Designing a minibinder against pseudoazurin

The surface of pseudoazurin, here from an Alphaproteobacteria bacterium, poses a chemical problem: its strands and loops mix charged side chains with nonpolar ones. A binder must cover nonpolar groups while compensating polar groups for the water they lose. All structures and binding effects here are computed predictions, and none is measured.

Target sequence: MNALRSLAAAIVLFSAAATQAATFEVKEVNAGPGGNFVFDPGIVRINVGDVVKFIATDMNDSVNSIRGGIPAVAAGFASRRSVDYWLEFTVPGIYAYECTSHRSLGMVGLIIVGNDTSNLAAVQKLDLGAQLANQRLTALVAQISTLTGTAGYAQPAKRLASRSPLAAVPDTHACPSP

Starting binder, 67 residues: MSKKMYAAVPYYDPETGKIYKYVVVEAENPEDAIRKIREKGITGFQSEFADTLEEAIEIAKELLKLQ

Each round edits the baseline, meaning the best binder so far. The first baseline is the starting design, which has no reliably predicted position on the target.

1. Problem: Does E48K improve predicted binding to the target? Solution: No, it makes it worse. The edit turns a negative charge positive on the binder's third strand. Neither version docks convincingly, so no contact can account for the decline.

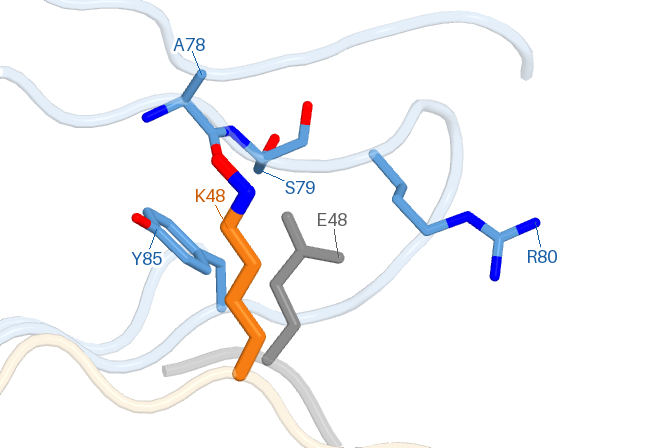
E48K near target Ala78, Ser79, Arg80 and Tyr85, with the old binder overlaid on the new pose and, as in all close-ups, the old side chain gray, the new orange and target residues blue. The close-ups each come from a single predicted structure, whose polar contacts are dashed; the description keeps to bonds found in a majority of the models.

2. Problem: Is I34V/E62K/L66K expected to hold the target more firmly than the baseline does? Solution: No, less firmly. Val34 trims a nonpolar side chain in the binder's first helix, while Lys62 and Lys66 add positive charge to the second. The placement stays uncertain, and the three effects cannot be separated.

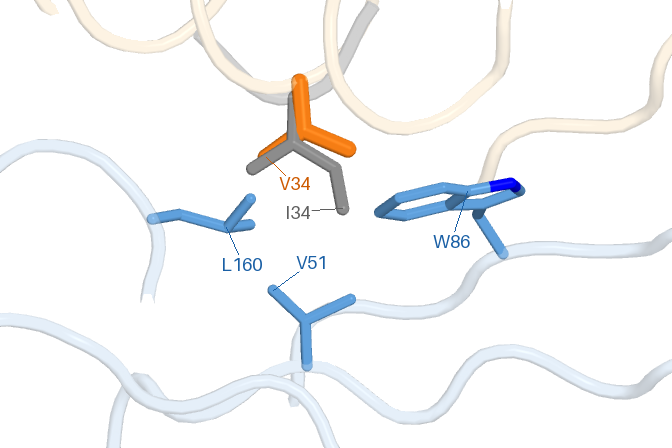
I34V, overlaid on the new pose, near target Val51, Trp86 and Leu160.

3. Problem: Does the T43N/G44Y/F45R variant bind more tightly than the baseline in the model? Solution: No, less tightly. In the binder loop before the third strand, threonine becomes an amide, flexible glycine becomes bulky, and an aromatic ring gives way to a charge. There is still no dependable interface from which to read a cause.

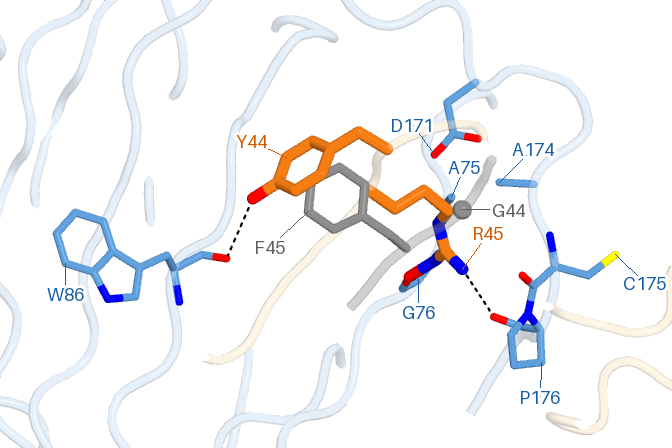
F45R and G44Y, overlaid on the new pose, with target residues including Ala75, Gly76 and Trp86.

4. Problem: Does E48W improve computed binding? Solution: No, it makes it worse. Tryptophan offers a broad ring for burial, yet the binder still finds no clear site. Both replacements for its Glu48 fare poorly, which hints that the acid is useful, though no contact shows why.

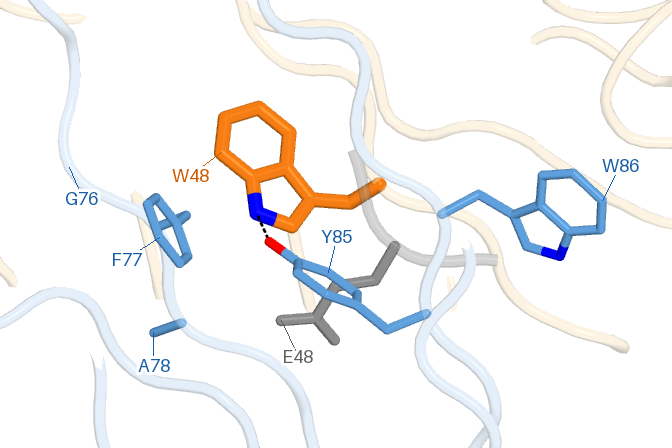
E48W, overlaid on the new pose, near target Gly76, Phe77, Ala78, Tyr85 and Trp86.

5. Problem: Is I42H predicted to leave the target more firmly bound? Solution: No, about as firmly. A polar ring replaces a branched hydrocarbon in a binder loop, and the docking remains unresolved. The starting design is still the baseline.

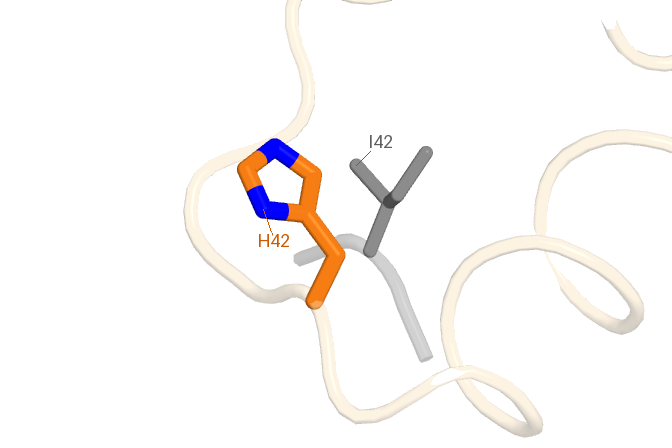
I42H, with no target residue close enough to be drawn.

6. Problem: Is the R38K variant expected to bind more tightly than the baseline? Solution: Yes, far more tightly. A well-defined complex appears, in which Lys38 on the binder's first helix forms a salt bridge with target Glu88 and a hydrogen bond to the backbone of target Gly49. Arginine is also positive, so charge alone cannot explain the gain. Lysine's compact ammonium tip may fit between these partners better than arginine's broad guanidinium. R38K is carried forward.

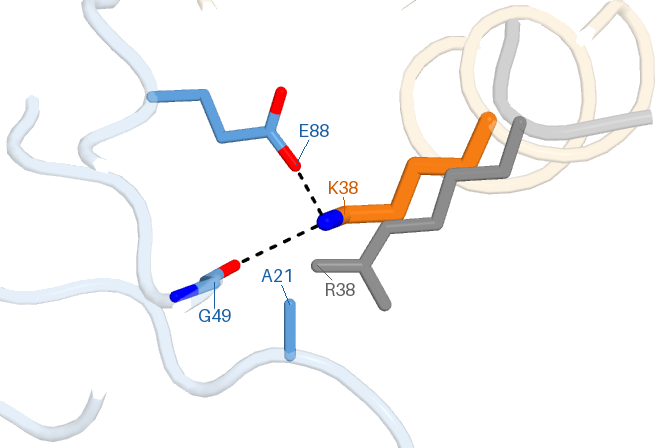
R38K, overlaid on the new pose, near target Ala21, Gly49 and Glu88.

7. Problem: Does Q67E improve modelled binding? Solution: No, it makes it far worse. Gln67, the binder's last residue, hydrogen-bonds to the backbone of target Ala78, whereas the Glu67 variant has no trustworthy placement at all. Glutamate has nearly the same shape but is charged and lacks the amide's hydrogen-bond donor, which may be what this backbone needs.

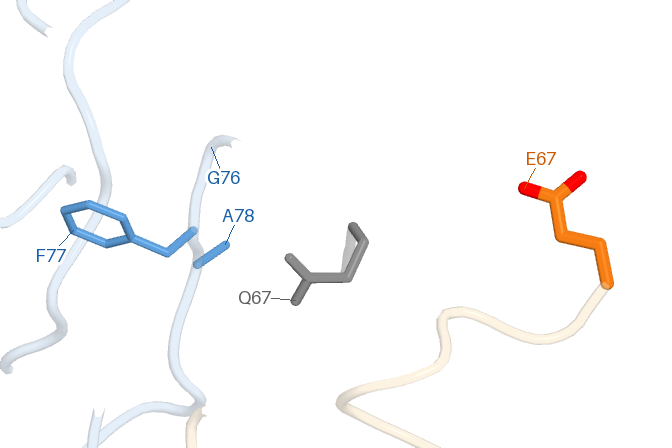
Q67E, overlaid on the earlier pose, near target Gly76, Phe77 and Ala78.

8. Problem: Does S47M give a firmer predicted hold than the baseline? Solution: Yes, much firmer. Ser47, on the binder's third strand, pairs backbone to backbone with target Trp86. Met47 keeps that hydrogen bond and also lies against the tryptophan, plausibly because its long, nonpolar side chain covers surface that serine cannot reach.

The binder shifts as well. Its Ile19 meets target Ala75, its Glu48 hydrogen-bonds to the backbone of target Arg80, and its Leu63 touches target Ser79, while its Leu66 leaves target Ala78. The gain may therefore be spread across the interface. S47M joins R38K in the baseline.

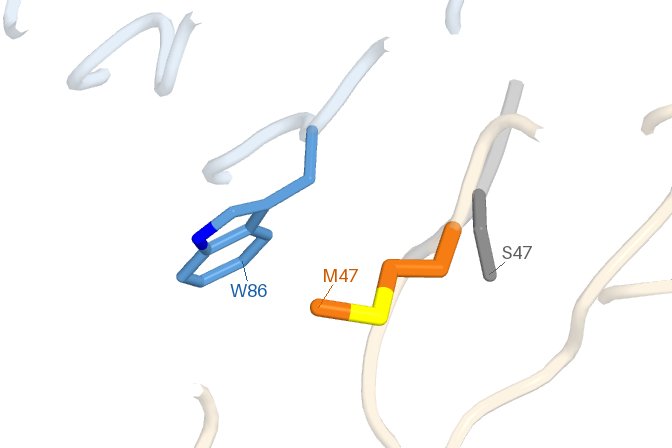
S47M beside target Trp86.

9. Problem: Does the F45H variant bind more tightly in the model? Solution: No, far less tightly. Binder Phe45, in the loop leading into the third strand, rests against target Glu88 and shares a backbone hydrogen bond with it. With His45, the complex is no longer reliably predicted. Histidine has the same backbone groups, so the likely cause is its smaller, more polar ring, which may hold the loop in place less well.

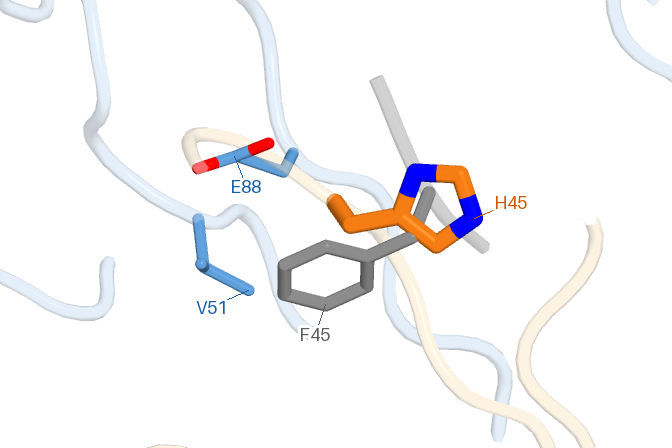
F45H, overlaid on the earlier pose, near target Val51 and Glu88.

10. Problem: Does I34V/E62I/L64H improve predicted binding? Solution: No, it makes it far worse. Binder Val34 touches target Val51, as Ile34 does, and position 64 has no lasting target contact in either form. On the second helix, Ile62 still lies against target Arg80 but cannot form Glu62's salt bridge.

The pose moves: binder Glu48 loses its hydrogen bond and packing with Arg80, and binder Ile19 leaves target Ala75. New contacts, from binder Thr43 to target Thr90 and binder Leu66 to target Ala78, evidently do not compensate. The lost charge pair is a plausible cause, but no edit is isolated.

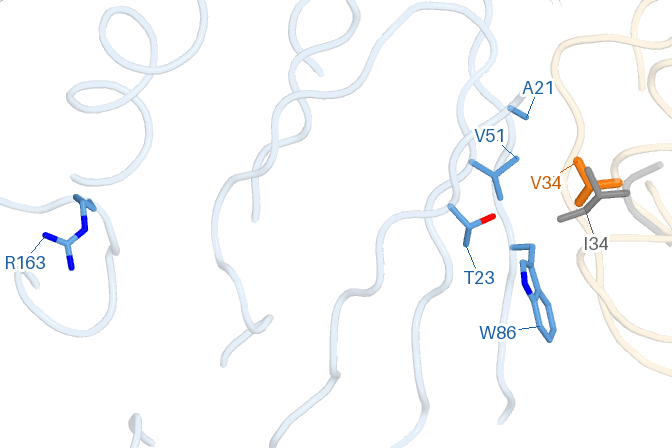
I34V near target Ala21, Thr23, Val51, Trp86 and Arg163.

11. Problem: Is M47F/E62K/L66A expected to hold the target more firmly than the baseline does? Solution: No, less firmly. Binder Phe47 preserves both the backbone bond and the packing with target Trp86, and binder Phe45 gains contact with target Val51. The losses center on target Arg80. Lys62, now carrying the same charge as the arginine, gives up the salt bridge and packing, while short Ala66 loses leucine's contact there and only grazes target Ala78. These losses could explain the result, leaving the effect of Phe47 unknown.

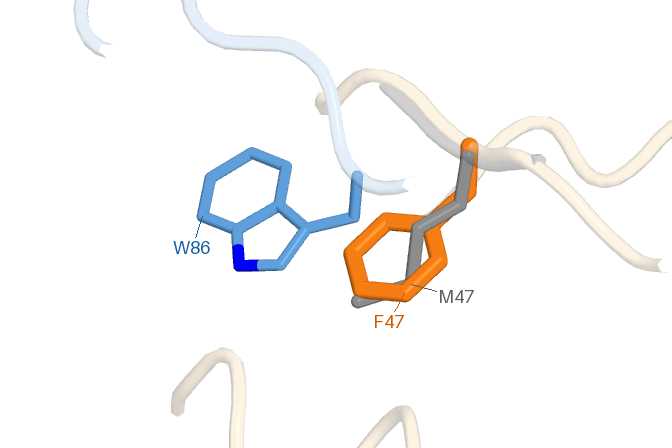
M47F beside target Trp86.

12. Problem: Is the K40M variant computed to bind more tightly? Solution: No, about as tightly. Neither side chain at this position on the binder's first helix keeps contact with the target, so removing the charge probably matters little. The baseline keeps Lys40.

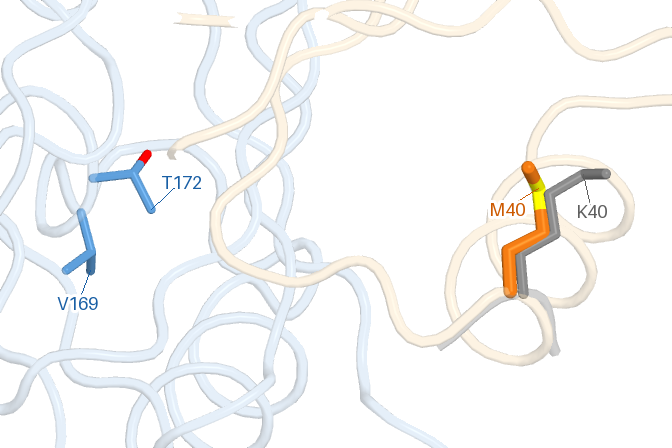
K40M with target Val169 and Thr172.

13. Problem: Does Y11M improve modelled binding? Solution: No, it makes it worse. Neither tyrosine nor methionine at this spot on the binder's first strand engages the target consistently, yet binder Ile19 loses its contact with target Ala75. The tyrosine ring may support the nearby loop, an indirect role that the contacts cannot confirm.

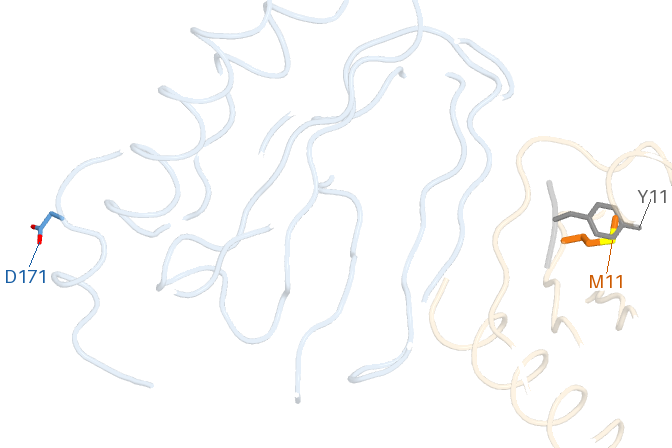
Y11M with target Asp171.

14. Problem: Does P10V/Y12P/F49M give a firmer predicted hold than the baseline? Solution: Yes, firmer. Binder Val10, like the proline it replaces, makes no regular target contact, though valine generally suits a strand better. Pro12 takes over tyrosine's loop contact with target Ala75. On the third strand, flexible Met49 replaces phenylalanine against target Trp86.

Elsewhere, binder Lys38, Thr43 and Gln46 gain packing against target Glu88, Thr90 and Phe77, respectively. Binder Glu48 loses its hydrogen bond to the backbone of target Arg80, along with its packing on that residue and on target Tyr85. The interface may simply settle better, and no single edit can claim the credit. All three enter the baseline.

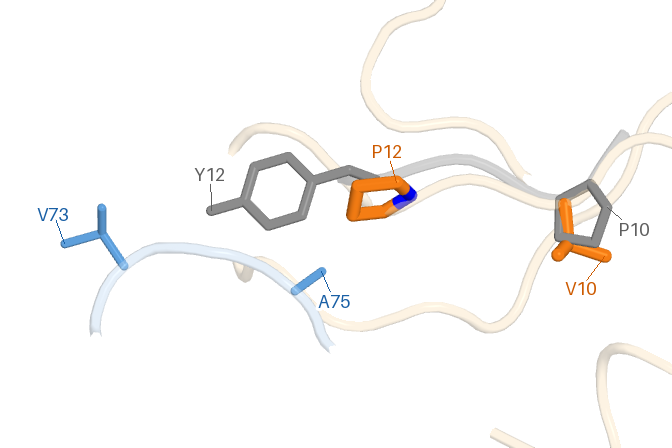
Y12P and P10V near target Val73 and Ala75.

15. Problem: On this baseline, is the E48K variant expected to bind more tightly? Solution: No, less tightly. Binder Glu48 forms a salt bridge with target Arg80 and touches target Val83. Lys48 keeps only the valine contact, and probably suffers from bringing like charges together. Binder Ile59 also leaves Arg80, and binder Gln46 trades its backbone partner on the target from Ala78 to Gly76. Added packing, by Gln46 on target Leu87 and binder Leu66 on Ala78, does not appear to make up the loss.

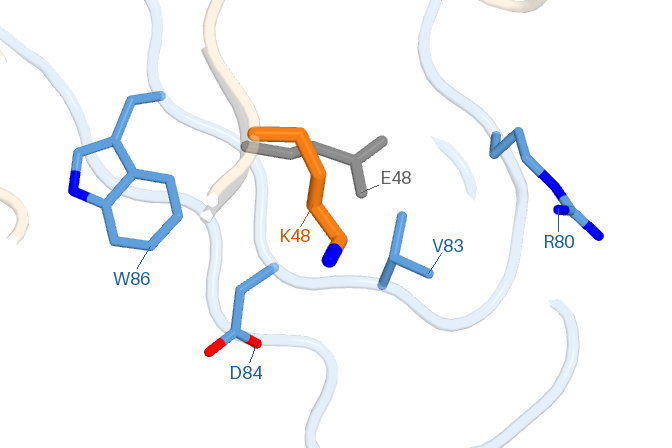
E48K near target Arg80, Val83, Asp84 and Trp86.

16. Problem: Does T43I improve computed binding? Solution: No, it is roughly neutral. Thr43, in a binder loop, sits against target Thr90, while the more nonpolar Ile43 only brushes target Thr90 and Glu88. Binder Lys38 loses its packing on Glu88, and binder Gln46 its hydrogen bond to target Ala78. The contacts do not explain why this costs so little. Thr43 stays.

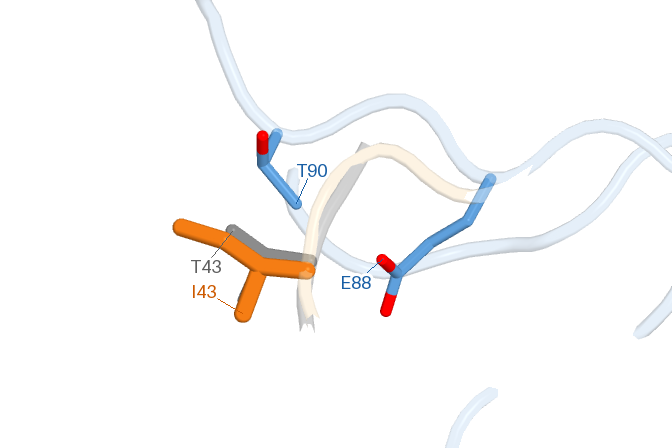
T43I near target Glu88 and Thr90.

17. Problem: Is G17I predicted to leave the target more firmly bound? Solution: No, about as firmly. Gly17, in a binder loop, scarcely reaches target Ala75, whereas Ile17 packs against it. The added contact may be offset by losing glycine's backbone freedom. The edit is not kept.

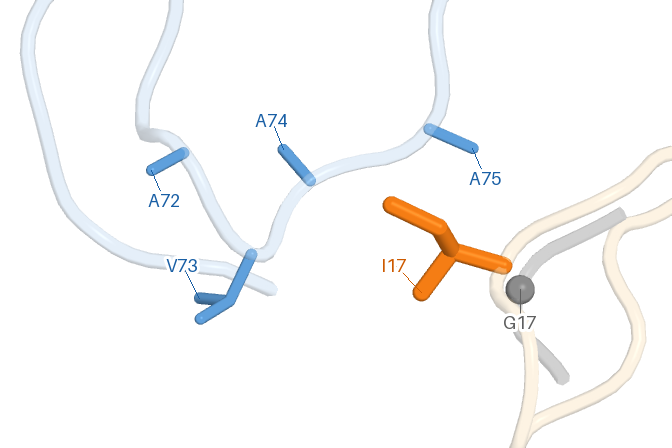
G17I near target Ala72, Val73, Ala74 and Ala75.

The best design comes from round 14 and carries P10V/Y12P/R38K/S47M/F49M. It is predicted to bind far better than the start, with a confidently modelled interface.

Final binder: MSKKMYAAVVYPDPETGKIYKYVVVEAENPEDAIRKIKEKGITGFQMEMADTLEEAIEIAKELLKLQ

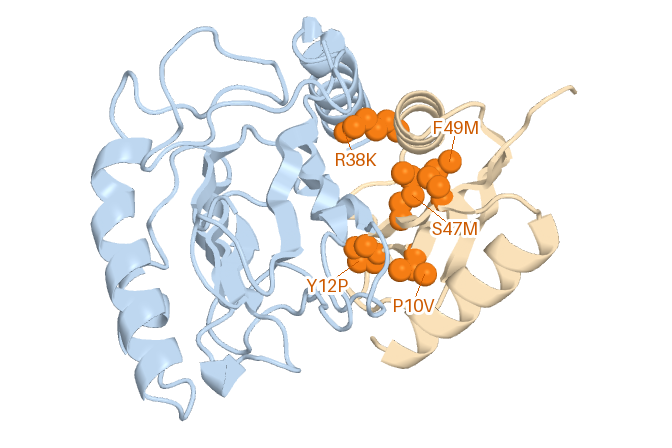
The final complex, with the target pale blue, the binder pale orange and side chains that differ from the start as orange spheres.

What does this target want from a binder? The predictions favor backbone pairing from binder residues 44, 45 and 47 to target Glu88 and Trp86, with nonpolar side chains alongside. Binder Met47, Met49 and Pro30 cover Trp86, Ile34 meets target Val51, and position 45 does much better with phenylalanine than histidine. The packing of binder Pro12 and Ile19 on target Ala75 extends the interface.

They also favor complementary charges: lysine at binder position 38 for target Glu88, and glutamates at 48 and 62 for target Arg80, flanked by nonpolar Ile59, Leu63 and Leu66. Neutral amides at binder positions 46 and 67 hydrogen-bond to the backbone of target Ala78, and Gln46 also engages target Phe77 and Tyr85.

The modelled results argue against lysine facing target Arg80, an acid at binder position 67, and reverting to Arg38 or Ser47. They also favor keeping binder Tyr11 despite its lack of steady target contact, and show no benefit from extra hydrophobicity at binder positions 17, 40 or 43.